A phenylalanine on one of the target's helices was the landmark of this site, surrounded by side chains from the starting nanobody's framework and from each of its binding loops, CDR1, CDR2 and CDR3. The target was a bacterial SUKH-4 immunity protein, or possibly one domain of it.

Target sequence: MEIAKKTLQMVREHLPPSGTKIGEYVFLGSDDLWIGTVGSLRPFVTVAEDRWPMGDGFLLIVMTDGPVYIAELDSNDTVAKLDDYNTLDLRQDNLVAYCAADFPKFMEIMRLYTIALETNPNPDDVFDKKGYERLKKAETMLRQQIEKIDSRAVEDMNGFWSTIIEEFGSGMW

Starting nanobody: QLQLVESGGGLVQAGGSMRLSCAASRNIENAILGWHRQAPGKQRELVAKIFGTTTYYADSVKGRFTISRDNTKNTVYLQMNSLKVEDTAVYYCAAADLDEVGVYWGQGTQVTVSS

Structure prediction before any mutation:
């Protein structure tokens, strides 16, 4: 509990406005953050969620020992309150994607992605030859920038950031 | 070179359904695929696009149209339901191919929705 309080404070210092989106994930408000554990031992803070149409879904979680992961939520789990927070105990195999070494790095990568979107406002240009070439150059630049911050974040071509980067370069937003 | 040939267009009553097909002359697995349309006197507009499993739809067709593909047949589809008179247009298949870097368009198929 005490270790989670430090992570909660750090998260609150970097948290974007409530309702901010990254991919399918919607960031929670500062008062809506909640705590869980992995293997009943490793605490985490949940900072964003992908909606749960059938009682399943995905969580963006910040581990108290640093890393940011995507966790797949078992739809049958019951969430309970603990010290004004919802809580849930996950298994290690619920962690399905590495996102960043820590939450400040996650948010810096998010800032770079936001700039790339602002610089390239017309996603349907992908069906124009000049637009296609411009978007693919922008994708390459973004990947390189992310690699300098956290090379592991883009190592898995099916991972969280690699998927977002590929969708960006393909005009799929 | 990639060739795209649309088929399946024609005349349909409002409220009806129609499926368009676009046959590609080679593998399209690593391509961004799209359906566009151009009504008389209007600019060509995106209707739907697909890359991998990710899809995107124009607001005017969301919930009524579905883009899909069958990579074993090198074909992309547009299922159009609850058709409206304003859906009347020439529909074009387009591909942005990542393997042989290029943008390709079909010649179009006419869809006419009668009231």
């Amino acid at each position: 509990m005490e270790i989670a309080k430090k992570t909660l404070q750090m998260v609150r210092e970097h948290l974007p406005p409530s309702g901010t989106k990254i991919g399918e994930y919607v960031f929670l408000g500062s008062d809506d953050l909640w705590i869980g554990t992995v293997g009943s031992l490793r605490p985490f803070v949940t900072v964003a969620e992908d909606r749960w149409p059938m009682g399943d879904g995905f969580l963006l979680i910040v581990m108290t020992d640093g890393p940011v992961y995507i966790a797949e939520l078992d739809s049958n789990d019951t969430v309970a309150k603990l010290d004004d927070y919802n809580t849930l105990d996950l298994r290690q195999d619920n962690l399905v994607a590495y996102c960043a070494a820590d939450f400040p790095k996650f948010m810096e990568i998010m800032r770079l992605y936001t700039i790339a979107l602002e610089t390239n406002p017309n996603p349907d240009d992908v069906f124009d030859k000049k637009g296609y070439e411009r978007l693919k150059k922008a994708e390459t630049m973004l990947r390189q920038q992310i690699e300098k911050i956290d090379s592991r974040a883009v190592e898995d071509m099916n991972g969280f950031w690699s998927t977002i980067i590929e969708e960006f370069g393909s005009g799929m937003w | 070179q990639l060739q795209l040939v649309e088929s399946g267009g024609g005349l349909v009553q409002a409220g009806g359904s129609m499926r368009l097909s676009c046959a590609a002359s080679r593998n399209i697995e690593n391509a961004i695929l799209g359906w566009h349309r151009q009504a008389p006197g209007k600019q060509r507009e995106l209707v739907a696009k697909i890359f991998g499993t990710t899809t995107y739809y124009a607001d005017s067709v969301k919930g009524r149209f579905t883009i899909s593909r069958d990579n074993t047949k090198n074909t992309v589809y547009l299922q159009m339901n609850s058709l409206k008179v304003e859906d009347t247009a020439v529909y074009y298949c387009a591909a942005a191919d990542l393997d042989e870097v290029g943008v390709y368009w079909g010649q179009g198929t006419q869809v006419t929705v009668s009231s």

Numbering runs sequentially along each chain, with no antibody scheme, which makes that phenylalanine F127. Every structure and outcome below came from a computer prediction, and none was measured.

## Step 1: V103A

Once V103A was made, the nanobody was predicted to bind worse than the start. In CDR3, V103 had rested against the target's F127, K129 and Y132. The variant could not be placed reliably, but trimming valine to a single methyl group presumably removed useful hydrophobic contact. The start remained the working design.

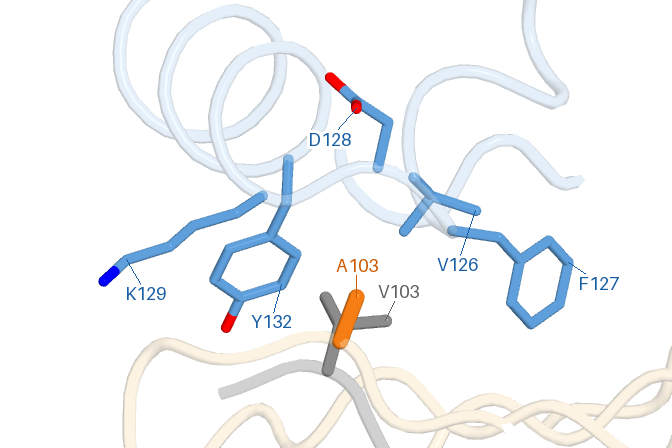
V103A near target F127, K129 and Y132, with the old side chain gray, the new one orange and target residues blue. In every panel, a dashed line is a polar contact in that particular model; a bond that most other predictions lack is treated as absent in the text.

## Step 2: G34Q+F51V+T54L

The G34Q+F51V+T54L variant's modelled engagement faded sharply. In CDR2, F51 had covered target E166, S170 and M172, and T54 had also met M172, while G34 in CDR1 had just grazed F127. No dependable complex emerged. Losing the aromatic ring or crowding F127 could have been responsible, and the swaps were dropped.

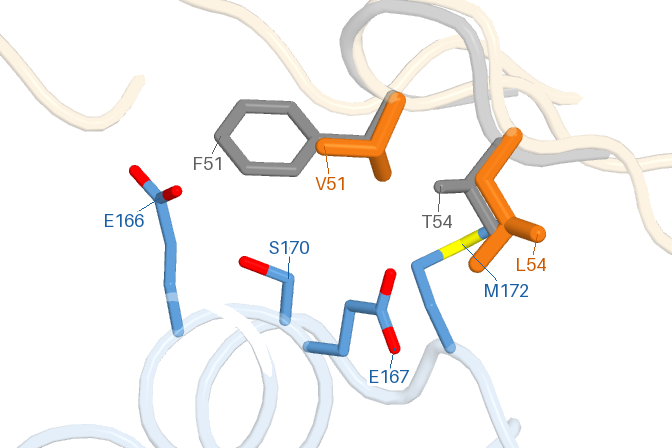
F51V+T54L overlaid on the earlier pose, beside target E166, E167, S170 and M172.

## Step 3: G34Q+K49L+V103P

According to the prediction, G34Q+K49L+V103P made the binder far worse at holding the target, and its position became uncertain. K49 in CDR2 had formed a salt bridge with target D124, hydrogen-bonded to the G171 backbone and lain against F127 and M172. Leucine offered none of that polar chemistry, though the other swaps, both beside F127, may also have hurt. None was kept.

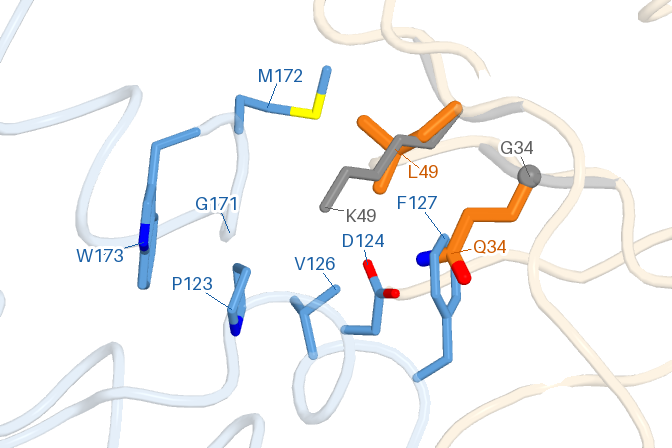
K49L+G34Q overlaid on the earlier pose, near target D124, F127, G171 and M172.

## Step 4: L33Y+F51Q

The L33Y+F51Q variant's predicted affinity sank below that of the working design, which stayed in place. L33 in CDR1 had only brushed target F127, whereas F51 had spread across E166, S170 and M172. Flexible, polar glutamine was plausibly a poor substitute for that ring, but without a trustworthy structure or separate swaps, the cause stayed open.

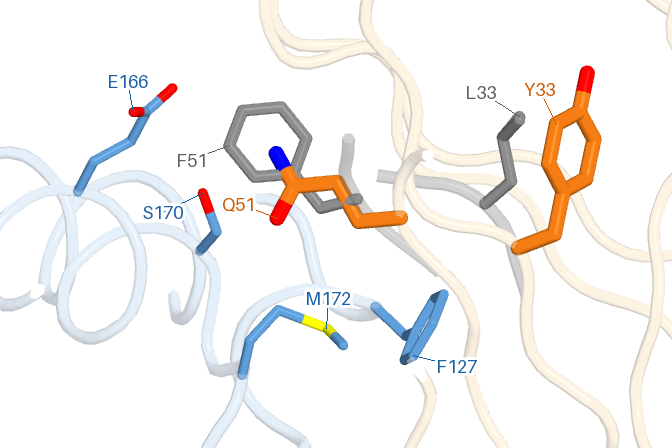
L33Y+F51Q with target F127, E166, S170 and M172.

## Step 5: A94W

With A94W in place, the modelled binder fell far short of the working design and was set aside. The methyl group of A94, at the base of CDR3, had sat directly against target F127. The tryptophan variant found no convincing placement, suggesting that there was too little room for its large ring system.

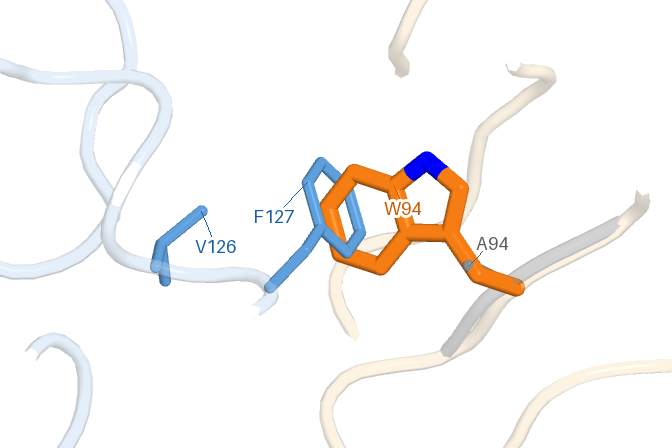
A94W overlaid on the earlier pose, next to target V126 and F127.

## Step 6: I50L

After I50L, the nanobody was expected to bind about equally well. Both isoleucine and leucine at this CDR2 position merely skimmed target M172, so exchanging similar hydrophobic side chains probably changed little at the interface. The working design kept I50.

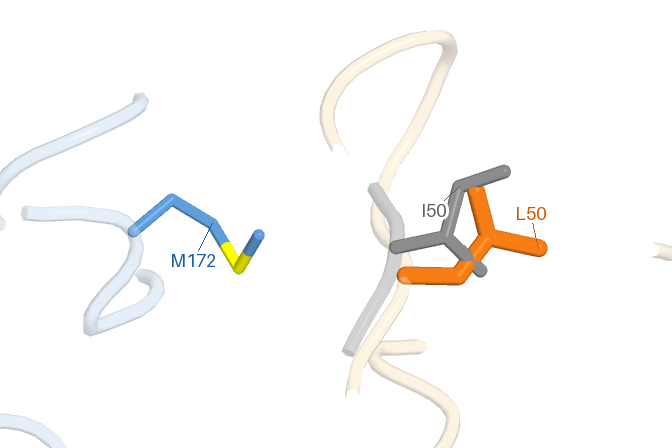
I50L beside target M172.

## Step 7: G34I+T54M+A96R

For G34I+T54M+A96R, computed engagement dropped steeply, and the swaps were discarded. A96 in CDR3 had nestled against target V126 and Y132, G34 had lain near F127, and T54 had touched M172. Every swap added bulk, making crowding a reasonable guess, although the new arrangement was too uncertain to show it.

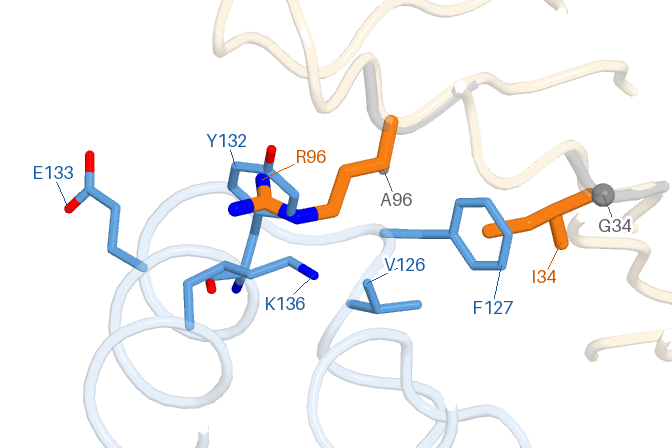
A96R+G34I overlaid on the earlier pose, near target V126, F127 and Y132.

## Step 8: F51E+D97I

The prediction for F51E+D97I was a much weaker hold, with no settled binding position. Glutamate replaced the ring that had met target E166, S170 and M172, possibly both losing packing and repelling E166. D97 in CDR3 had made a backbone hydrogen bond to target Y132, so the effect of changing its side chain was harder to judge. Neither swap went forward.

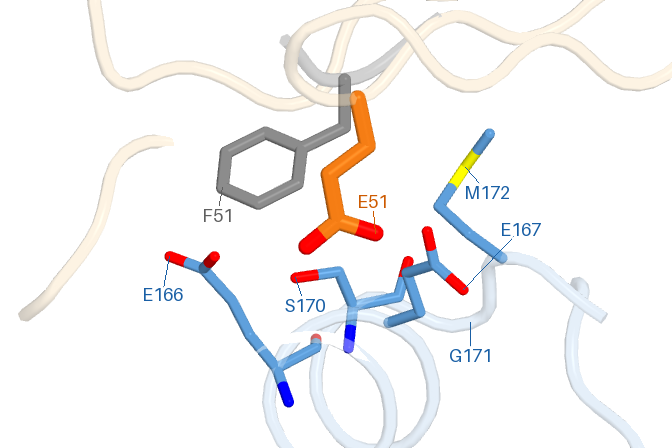
F51E overlaid on the earlier pose, among target E166, E167, S170 and M172.

## Step 9: G52R

The G52R variant's predicted affinity rose above that of the working design. Glycine at this CDR2 position had made no consistent contact, whereas arginine reached target E166 and formed a salt bridge. Its long, positive side chain apparently took advantage of an acidic neighbor without giving up an existing interaction. G52R joined the working design.

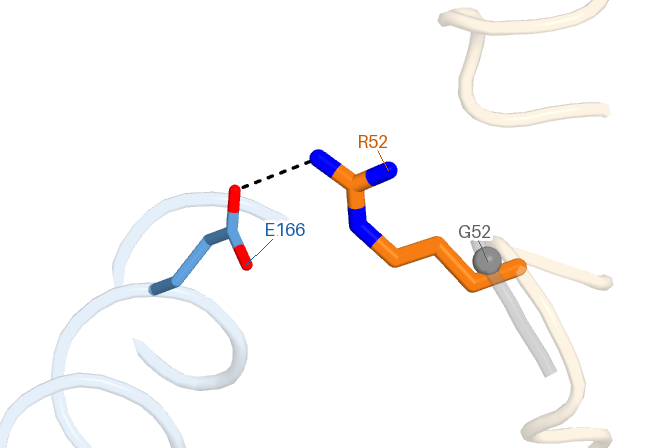
G52R with target E166.

## Step 10: T54A+A94F+L98F

Carrying T54A+A94F+L98F, the binder badly underperformed the working design in the model and was dropped. T54 had contacted target M172, A94 had met F127, and L98 in CDR3 had leaned on Y132. The new contacts could not be trusted. A ring at position 94 echoed A94W and may again have crowded F127, though the other swaps could have contributed.

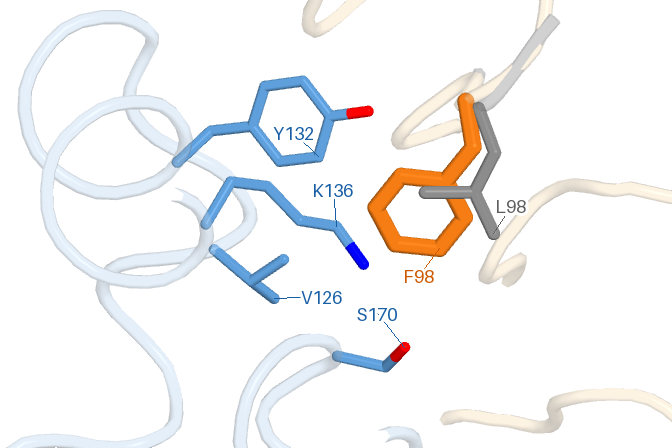
L98F overlaid on the earlier pose, near target V126, Y132, K136 and S170.

## Step 11: I32M+F51Y+G102R

When I32M+F51Y+G102R was made, predicted binding became far worse, and no clear complex formed. I32 in CDR1 had fitted against target V126, F127 and S170, F51 had covered the M172 patch, and G102 in CDR3 had hardly reached Y132. Methionine's shape, tyrosine's hydroxyl or a positive charge near target K129 might each have interfered. The working design was unchanged.

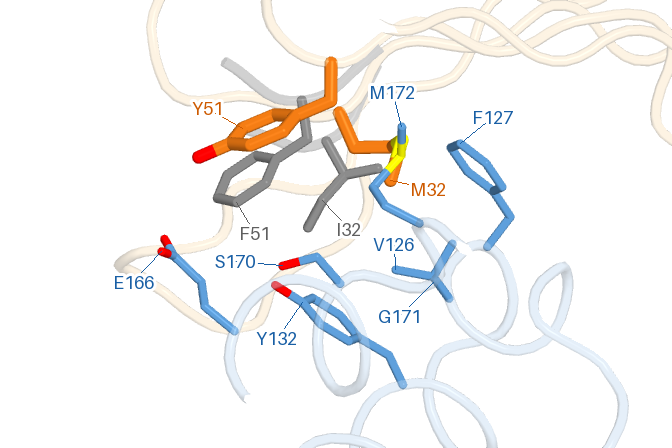
I32M+F51Y with target V126, F127, E166, S170 and M172.

## Step 12: I32V+L98I

The I32V+L98I variant's modelled engagement intensified, and both swaps entered the working design. The smaller V32 preserved the contacts with target V126, F127 and S170, while I98 traded leucine's packing on Y132 for glancing contact with Y132, K136 and S170. Elsewhere, binder V101 gained contact with target E133 and K136, and binder W105 left F127. CDR3 may have settled more favorably against the helix, but neither swap could be credited alone.

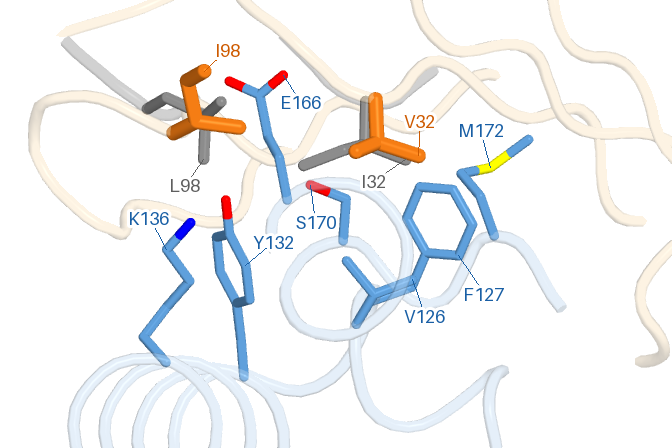
I32V+L98I with target V126, F127, Y132, K136 and S170.

## Step 13: V32L+T54Y+I98Q

By the prediction, V32L+T54Y+I98Q left the binder far worse at holding the target. L32 lost target S170, and Q98 lay against K136. Y54 exchanged threonine's hydrogen bond to target E167 for one to E166 and spread over T163, E166, E167 and M172, while binder R52 added packing on E166.

In CDR3, however, A96, V101 and V103 lost target V126, K136 and Y132, respectively. The gains around CDR2 may have come at the expense of that loop's fit. The swaps were not kept.

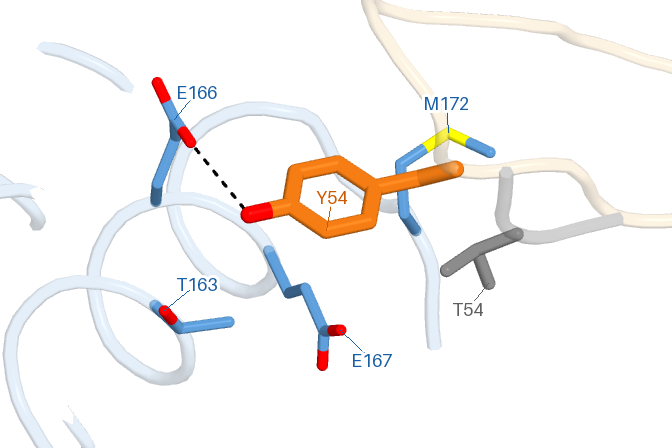
T54Y with target T163, E166, E167 and M172.

## Step 14: A96Y

The A96Y variant's computed affinity fell far below that of the working design, so alanine stayed. Tyrosine still touched target V126 and Y132, but the backbone hydrogen bond to Y132 passed from binder D97 to V101. Binder V32 also lost target V126, and V101 lost E133. The larger ring seemed to displace its neighbors, a reading consistent with the earlier variant containing A96R.

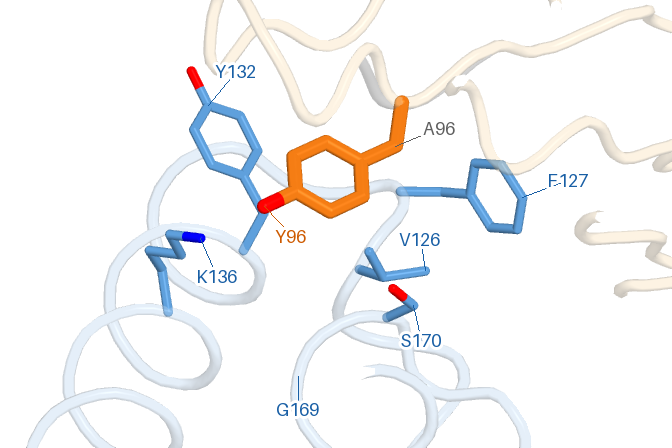
A96Y among target V126, F127, Y132 and K136.

## Step 15: Y56D+I98R+G102E

With Y56D+I98R+G102E in place, the binder was predicted to outbind the working design, and all three swaps were kept. Where I98 had made only light contact, R98 formed salt bridges with target E139 and E166, packed against E166, and hydrogen-bonded to S170 and the E166 backbone. It also made a backbone hydrogen bond to Y132. E102 lay along target K129 and formed a salt bridge with it.

Elsewhere, binder L46 and A96 picked up target F127 and binder K49 bonded to the P123 backbone, while binder W105 lost a hydrogen bond to the F127 backbone. In CDR2, D56 gave up tyrosine's contacts with target M172 and W173 and sat near the similarly charged D124, much as R98 sat near K136. The new charge pairs plausibly outweighed these costs, though no swap was tested alone.

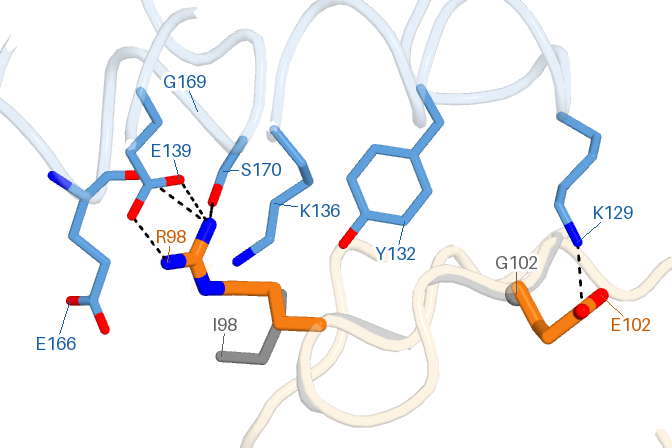
I98R+G102E with target K129, Y132, K136, E139, E166 and S170.

## What the target wanted

The best design overall carried I32V+G52R+Y56D+L98R+G102E relative to the start. It ranked far above that start, with a confidently predicted interface.

Final sequence: QLQLVESGGGLVQAGGSMRLSCAASRNIENAVLGWHRQAPGKQRELVAKIFRTTTDYADSVKGRFTISRDNTKNTVYLQMNSLKVEDTAVYYCAAADRDEVEVYWGQGTQVTVSS

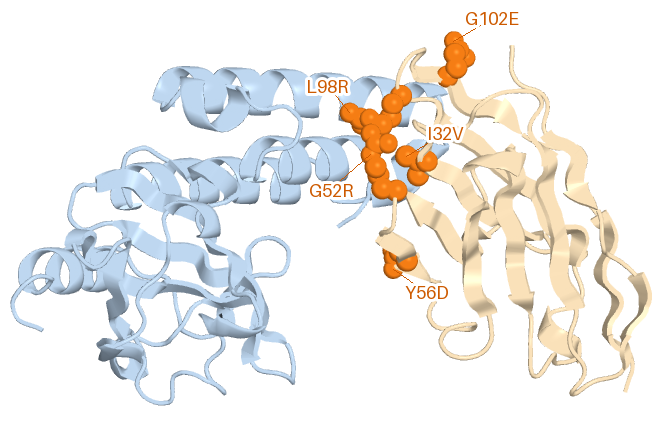
The final complex, with the target pale blue, the binder pale orange and side chains that differ from the start as orange spheres.

The predictions favored a compact hydrophobic core around target V126, F127 and Y132. On the binder, that meant alanine at 94 and 96 and valine at 32 and 103, supported by V101 and the framework's H36 and L46. The best designs also kept K49 paired with target D124, F51 and T54 against M172, and D97's backbone hydrogen bond to Y132, although those positions were only changed in combinations.

Around that core, the predictions favored complementary charges: binder arginines at 52 and 98 facing target E166, with R98 also reaching E139, and glutamate at 102 facing K129. Of these, only R52 was tested alone, and the accompanying D56 had no evident benefit of its own.

The clearest things to avoid were large rings at binder positions 94 and 96 and shrinking V103 to alanine. Variants that enlarged G34 or replaced K49, F51 or T54 also had weaker predicted binding, so those positions called for caution.